Researcher: The target is a lipoyl domain-containing protein from Actinomadura, possibly just one domain of it.

Target sequence: MESALVPLVVPQLGTAMDEVAVSRWLVQVGDAVRRGDPVVEIEAAKATSELEAPVDGVVTAIHVAEDAEIEVGQLLAEFEDRS

Starting antibody Fv: VH: QVQLPESGPRLVKPSETLSLTCSVSGESVSSAHYAWTWIRQHPGKGLEWIGNIFFEEVTFYSPSLKTRLTISIDTSKNQFYLRLNSATAADTAVYYCARAKFVRASPSGIDYKMDVWGQGTTVTVSS VL: DIVMTQSPLSLPVTPGEPASISCRSSQSLSSLGGSTSVDWYLQKPGQSPQLLIYLDSKRASGVPDRFSGSGSGTYFTLKISRVEAEDVGVYYCMQSLGVYGTFGQGTKVEIK

The predicted pose of the binder on its target:
Amino acid sequence: MESALVPLVVPQLGTAMDEVAVSRWLVQVGDAVRRGDPVVEIEAAKATSELEAPVDGVVTAIHVAEDAEIEVGQLLAEFEDRS
Amino acid sequence: QVQLPESGPRLVKPSETLSLTCSVSGESVSSAHYAWTWIRQHPGKGLEWIGNIFFEEVTFYSPSLKTRLTISIDTSKNQFYLRLNSATAADTAVYYCARAKFVRASPSGIDYKMDVWGQGTTVTVSS
Amino acid sequence: DIVMTQSPLSLPVTPGEPASISCRSSQSLSSLGGSTSVDWYLQKPGQSPQLLIYLDSKRASGVPDRFSGSGSGTYFTLKISRVEAEDVGVYYCMQSLGVYGTFGQGTKVEIK
């Protein structure tokens, strides 16, 4: 009996990781996603990056509000693998 | 059975790059369920966590090694790698790779467990 | 940074006796919602480390029930109810909050 848990965490987006924030969530808890779907926009140093769903599955938790400051390694969301 | 043999040169000269390979069998390095981890153990000392790499090549590094450290993955060979630049005698150690499986600690938090380890490979940094 | 401090660093035991190892974190490992994040690993002589306990108290597959873990906040304990000769080695606690890890310095358990 293996866990289906898959986390999404803040990656290193470059050398300038000061004042990194979630710009907006593109999904909500309960949404079905496909691997590669954009799920959240991150703003760092006036540049925006999209992070993608790591699996085909369902968003089971979102831990960080929009506009919240975040740092490398911080847990953003969780998915249940439904593939 | 999942296995994680480590390989690479046993002797590295000071200032050169320490490079190791973890060859994974029985599991895909591209699985989103796992992170792939490097740990080392200096002679006569305890374990030191070095860093890990996730499926989408997201990496997290020990702060003390971050400026010299690169962990990378090659899904076609089912391997992941350690590169430690500017090696010194202080980098002499046994190096282990390990598979980290994520587990739910609470509704708002996760943790991981390193449930499979390689056998370890000794690297000496010496002239 | 979180520092994990183990006590004792050396623990000579007689087979059949209980043993207890403590691990203290420099910061609370509990989060809102009651999460915990201490694992215990055993490195037997000449071997790679192996997982014993995760999430403070859950035994890994194949680990005998003489091993138990407990604790919360900053203080965590691994207990062996009756030490067997095969239990010798170095025991490490580890915090793994988020995606980062930190080991304690280890406790060497040996037969006296």

Where is the site?

Modeller: It spans the strand residues L5, V6, P7, V9, V10 and D81, and loop residues including E2, P11, R35, P54 and E71 to L75. Target residues have no prefix, while H: and L: mark the antibody's heavy and light chains, each numbered sequentially. Structures and outcomes are computed, not measured, with each mutation judged by how a model rates the interface.

Researcher: What do H:Y34N in CDR-H1 and H:F60T in CDR-H2 do together?

Modeller: The start has no reliable pose, so neither old residue has known contacts. The design scores below it and also lacks a dependable pose, leaving the cause unclear.

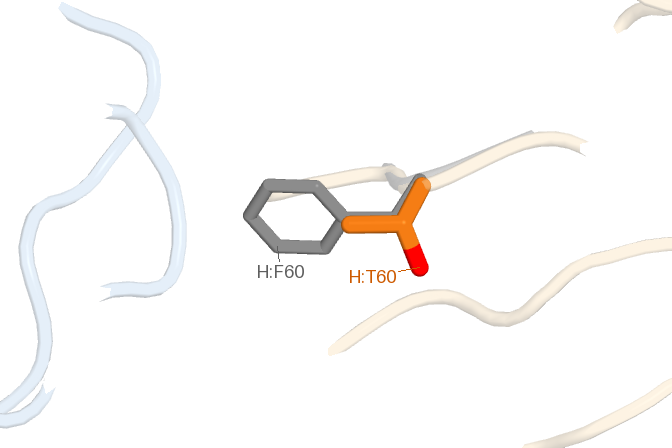
H:F60T, with no target residue near enough to draw; close-ups show old side chains gray, new ones orange and target residues blue. Here and below, any dashes link polar atoms that lie close in one sampled model; some don't hold up in repeat predictions, and the text doesn't count them.

Researcher: And H:F102L, in CDR-H3?

Modeller: This phenylalanine's partners are likewise unknown. The mutation is expected to hurt, and with the pose still unresolved, contacts cannot say why.

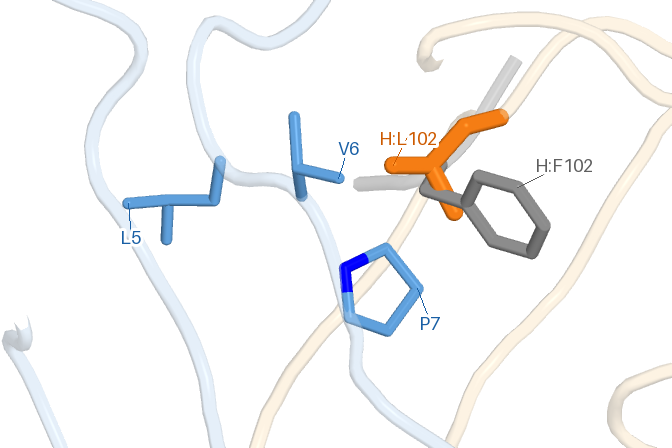
H:F102L beside target L5, V6 and P7.

Researcher: What about H:V58I, in CDR-H2?

Modeller: The valine has no defined contacts. This design outperforms the start in silico and becomes the baseline. Isoleucine packs against P11, so its extra carbon plausibly helps it reach that nonpolar ring.

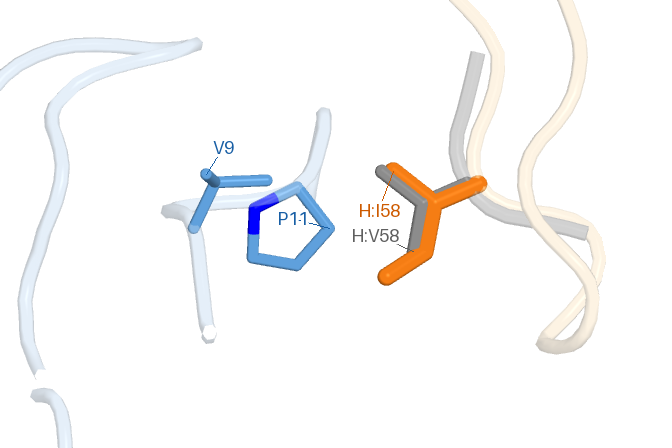
H:V58I near target V9 and P11.

Researcher: How does L:G34L fare in CDR-L1?

Modeller: The glycine makes no consistent contact. Leucine is predicted to diminish binding, and the pose becomes uncertain. Perhaps the loop needs glycine's flexibility.

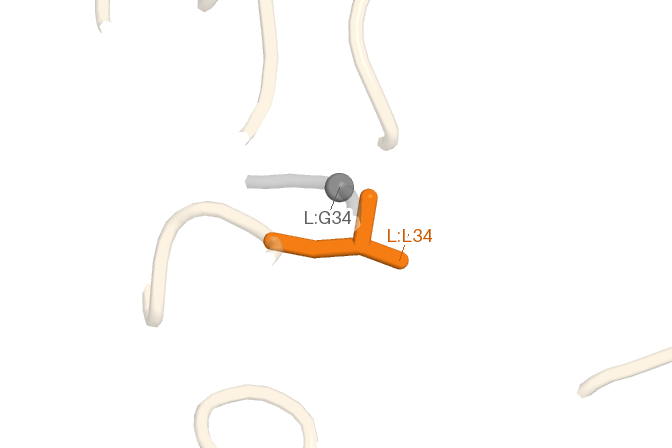
L:G34L laid onto the earlier pose, with no target residue near enough to draw.

Researcher: Take L:G98L with L:Y100F, both in CDR-L3.

Modeller: L:G98 has no stable partner, and L:Y100 grazes V72. The pair scores above the baseline and is kept. Leucine lies against E71, G73 and Q74, phenylalanine packs on V72, and H:F60 gains P11. More nonpolar surface against this loop probably helps, though the credit cannot be divided.

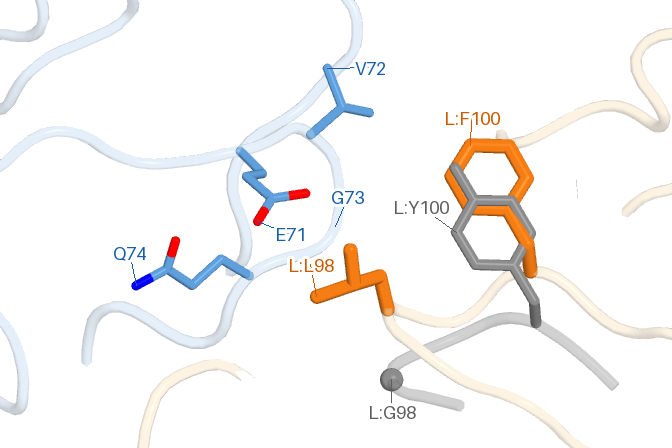
L:G98L and L:Y100F with target E71, V72, G73 and Q74.

Researcher: What happens with H:E56G, in CDR-H2?

Modeller: The glutamate forms a salt bridge with R35. By the model, the design is more likely to bind, and it becomes the baseline. Glycine holds no contact, and H:F55 loses P7, so contacts don't explain the gain. Exposed salt bridges can be worth little, and glycine may relax the turn.

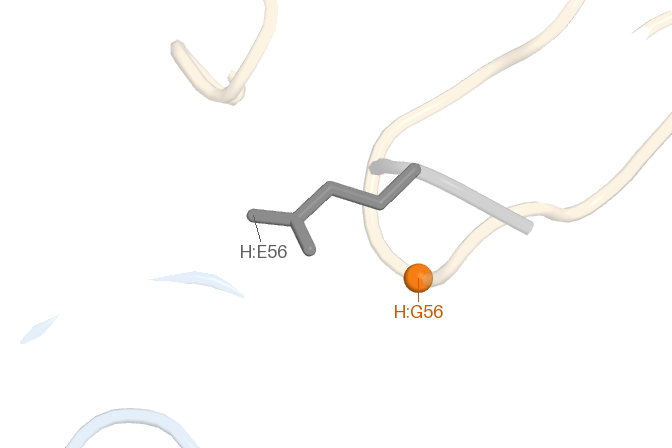
H:E56G with the old binder laid onto the new pose and no target residue near enough to draw.

Researcher: And H:P107V in CDR-H3 with L:L98V?

Modeller: The proline rests on target H63, and the leucine on E71, G73 and Q74. This design underperforms in silico. The valines only brush H63 and G73, respectively. L:V99 gains G73, but H:H33 loses L5 and D81, and H:A105 loses E78. Valine may be too short at L:98, though either mutation could be responsible.

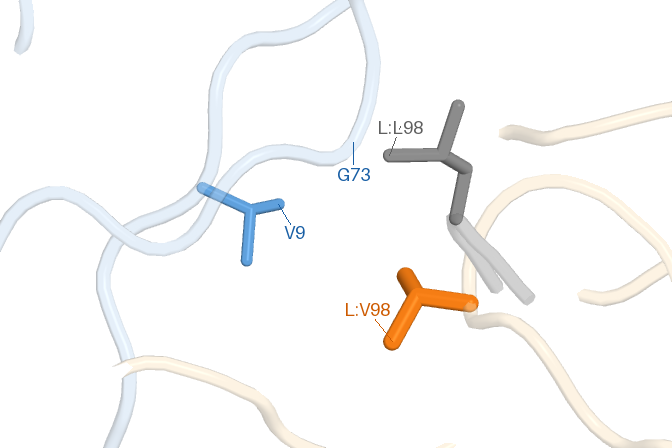
L:L98V near target V9 and G73, with the old binder laid onto the new pose.

Researcher: What about H:F55S in CDR-H2 with H:F102K?

Modeller: H:F55 packs against L8 and P54, and H:F102 against L5 and P7. The design scores far below the baseline and has no trustworthy pose. A charged lysine would suit the nonpolar L5 and P7 poorly, but this pair cannot isolate that effect.

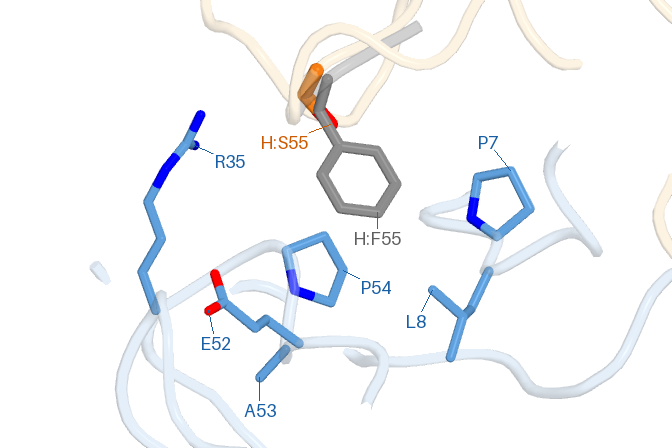
H:F55S laid onto the earlier pose, near target P7, L8, R35 and P54.

Researcher: And H:F55Y with H:F102N, replacing the same rings?

Modeller: They are predicted to diminish binding sharply. Tyrosine keeps only P54, and asparagine only L5. H:K101 gains a salt bridge with E2, but several contacts go, including H:F54 on V9. A small polar residue at H:102 may leave P7 uncovered, though tyrosine could contribute too.

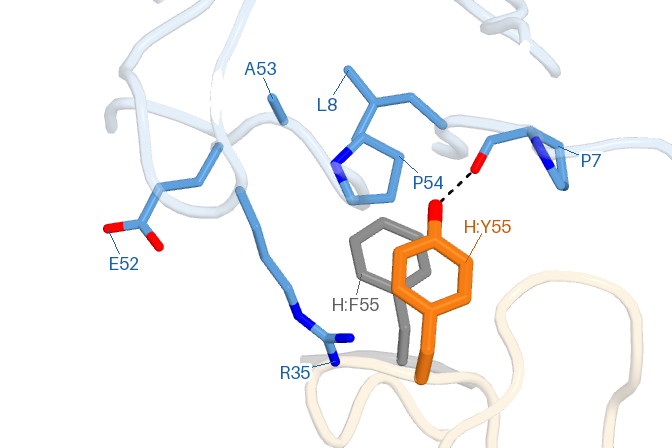
H:F55Y near target P7, L8, R35 and P54.

Researcher: How about L:T36D in CDR-L1 with L:F100I?

Modeller: The threonine has no lasting contact, while the phenylalanine sits on V72. The model finds this design much less likely to bind. Neither new residue holds the target, and H:H33 loses its hydrogen bond to the L5 backbone. Isoleucine may fall short of V72, or the added charge may be unwelcome on this acidic target.

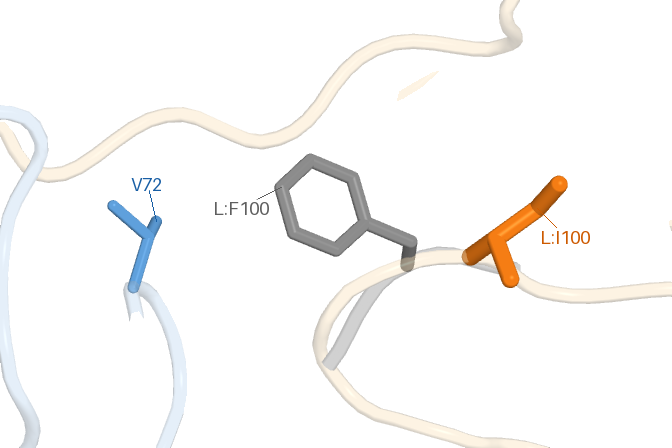
L:F100I beside target V72.

Researcher: What does H:F55S do alongside H:P107G?

Modeller: The old residues touch L8 and P54, and target H63, respectively. The combination is predicted to boost binding and becomes the baseline. Serine skims R35 and P54, and glycine has no steady partner. H:H33 loses its bond to L5, but H:K101 pairs with E2 and H:I110 packs on L5. Less bulk and a freer CDR-H3 may let the loop settle. Serine's acceptance here also points to H:F102K as the likelier problem earlier.

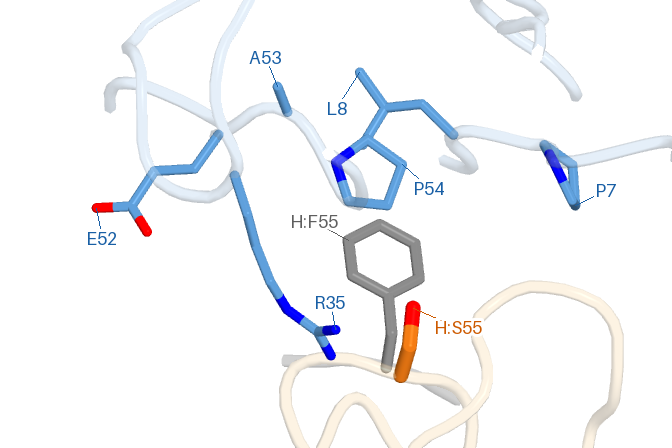
H:F55S near target P7, L8, R35 and P54.

Researcher: And H:F102M with H:G109S, both in CDR-H3?

Modeller: The phenylalanine covers L5 and P7, and the glycine just reaches L75. This design underperforms badly in silico. Methionine keeps both partners and adds a backbone hydrogen bond with L5, while serine holds nothing. However, H:S30 loses its backbone hydrogen bond to R35, L:L98 loses E71 and L:F100 loses V72. Either mutation may disturb how the Fv sits.

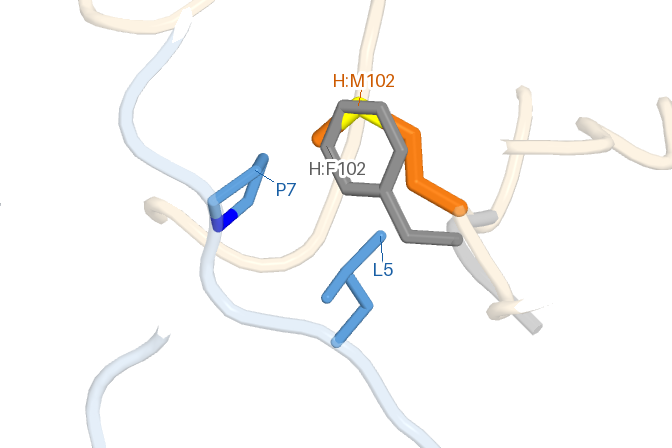
H:F102M with target L5 and P7.

Researcher: What about H:F60N?

Modeller: That ring packs against V9, P11, V72 and G73. Replacing it is expected to hurt greatly. Asparagine holds none of them, and the links to R35 and E2 from H:S30 and H:K101 also go. A small amide probably cannot cover this hydrophobic patch.

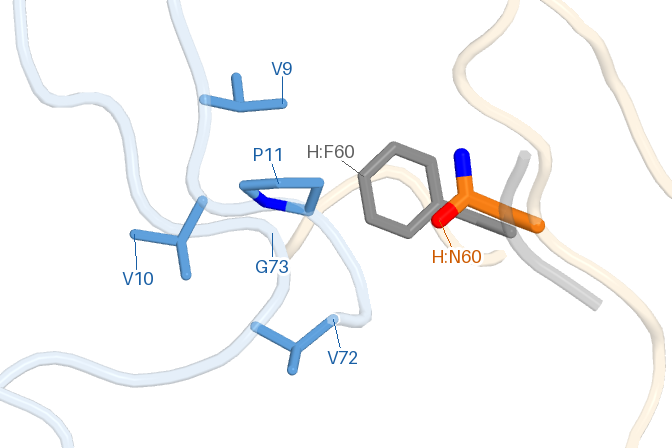
H:F60N near target V9, V10, P11, V72 and G73.

Researcher: And H:G107N?

Modeller: The glycine has no regular partner. The design scores about level with the baseline, which stays. Asparagine lightly touches target H63 and E78, L:Y54 gains E2, and H:H33 loses its packing on D81. This position seems peripheral.

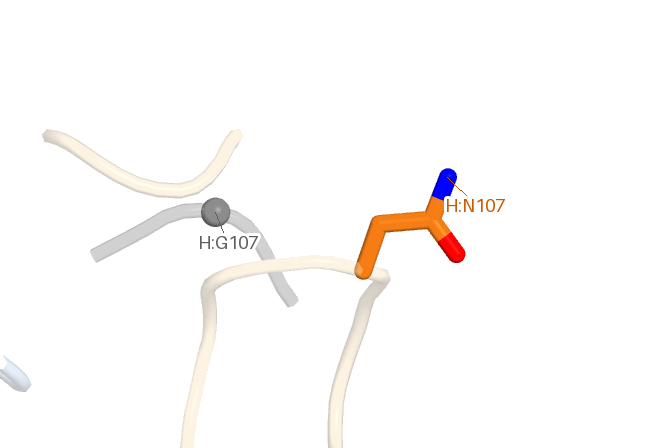
H:G107N with the old binder laid onto the new pose and no target residue near enough to draw.

Researcher: How do H:F60P and H:G107K fare together?

Modeller: H:F60 covers the patch around P11 and V72, while H:G107 has no consistent contact. The pair scores far below the baseline. Neither replacement engages the target, and although H:I58 gains V9, contacts with R35, E2 and E71 are lost elsewhere. Given H:F60N, losing the ring is the likely cause, but lysine is untested alone.

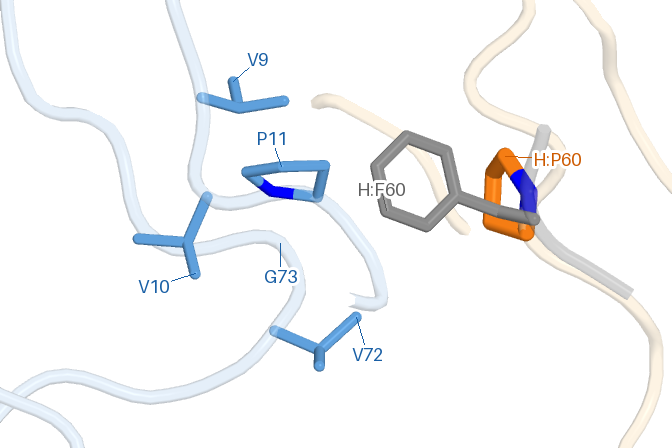
H:F60P near target V9, V10, P11, V72 and G73.

Researcher: What does L:F100W do?

Modeller: The phenylalanine packs on V72. Tryptophan makes binding much less likely, by the model. It still meets V72, but the pose shifts: CDR-H3 gains backbone hydrogen bonds with S3 and L5, while the R35 bond, the E2 salt bridge and H:I110's contact with P7 disappear. The larger ring may not fit the original arrangement.

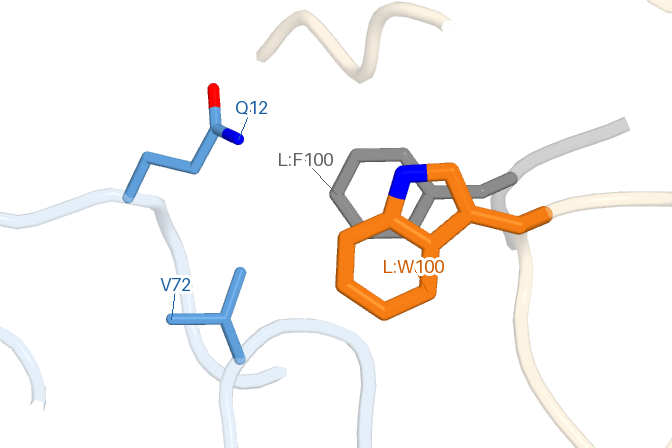
L:F100W near target Q12 and V72.

Researcher: And H:F102M by itself?

Modeller: Again the old ring lies on L5 and P7, and the mutation is predicted to diminish binding greatly. Methionine keeps both, but the pose moves. CDR-H3 forms backbone hydrogen bonds with M1, S3 and L5, while H:S30 loses R35, H:F54 loses V9 and H:K101 loses E2. The rigid ring probably fixes the pose as a flexible chain cannot. This mutation could account for the earlier drop without H:G109S.

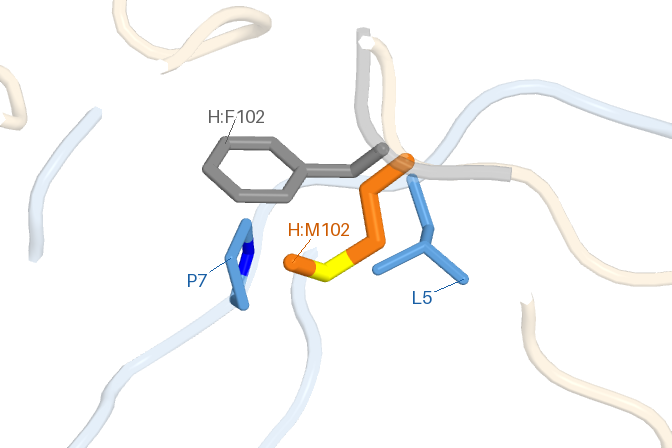
H:F102M alone, with target L5 and P7.

Researcher: Which design is best overall?

Modeller: The one carrying H:F55S, H:E56G, H:V58I, H:P107G, L:G98L and L:Y100F. It scores far above the start and has a confidently predicted interface.

Its sequence: VH: QVQLPESGPRLVKPSETLSLTCSVSGESVSSAHYAWTWIRQHPGKGLEWIGNIFSGEITFYSPSLKTRLTISIDTSKNQFYLRLNSATAADTAVYYCARAKFVRASGSGIDYKMDVWGQGTTVTVSS VL: DIVMTQSPLSLPVTPGEPASISCRSSQSLSSLGGSTSVDWYLQKPGQSPQLLIYLDSKRASGVPDRFSGSGSGTYFTLKISRVEAEDVGVYYCMQSLLVFGTFGQGTKVEIK

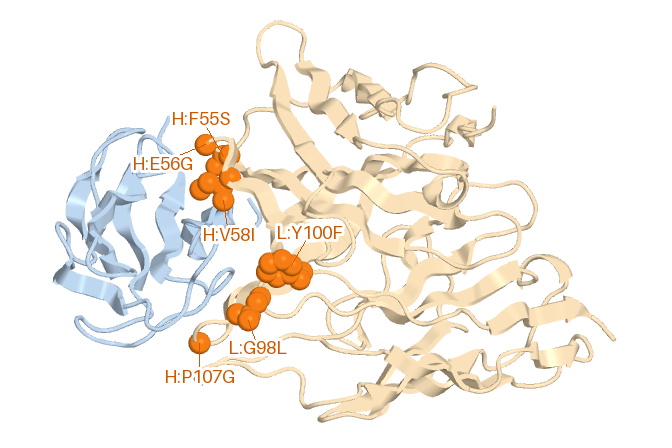
The whole final complex, with the target pale blue, the binder pale orange and side chains that differ from the start as orange spheres.

Researcher: So what does this target want from a binder?

Modeller: The predictions favor nonpolar cover over two patches. L5 and P7 take phenylalanine at H:102, supported by H:I110. The surface from V9 and P11 to E71 through Q74 takes phenylalanines at H:54, H:60 and L:100, isoleucine at H:58 and leucine at L:98. Polar contacts line the edge: H:K101 with E2, H:H33 with D81, H:S30 with R35 and L:S31 with E71. Small residues suit H:55, H:56 and H:107, though asparagine is tolerated at H:107.

The predictions argue against replacing the rings at H:60 and H:102, enlarging L:100 to tryptophan or putting leucine at L:34. An extra hydrogen bond or salt bridge is no guarantee of better predicted binding, especially when the pose shifts to make it.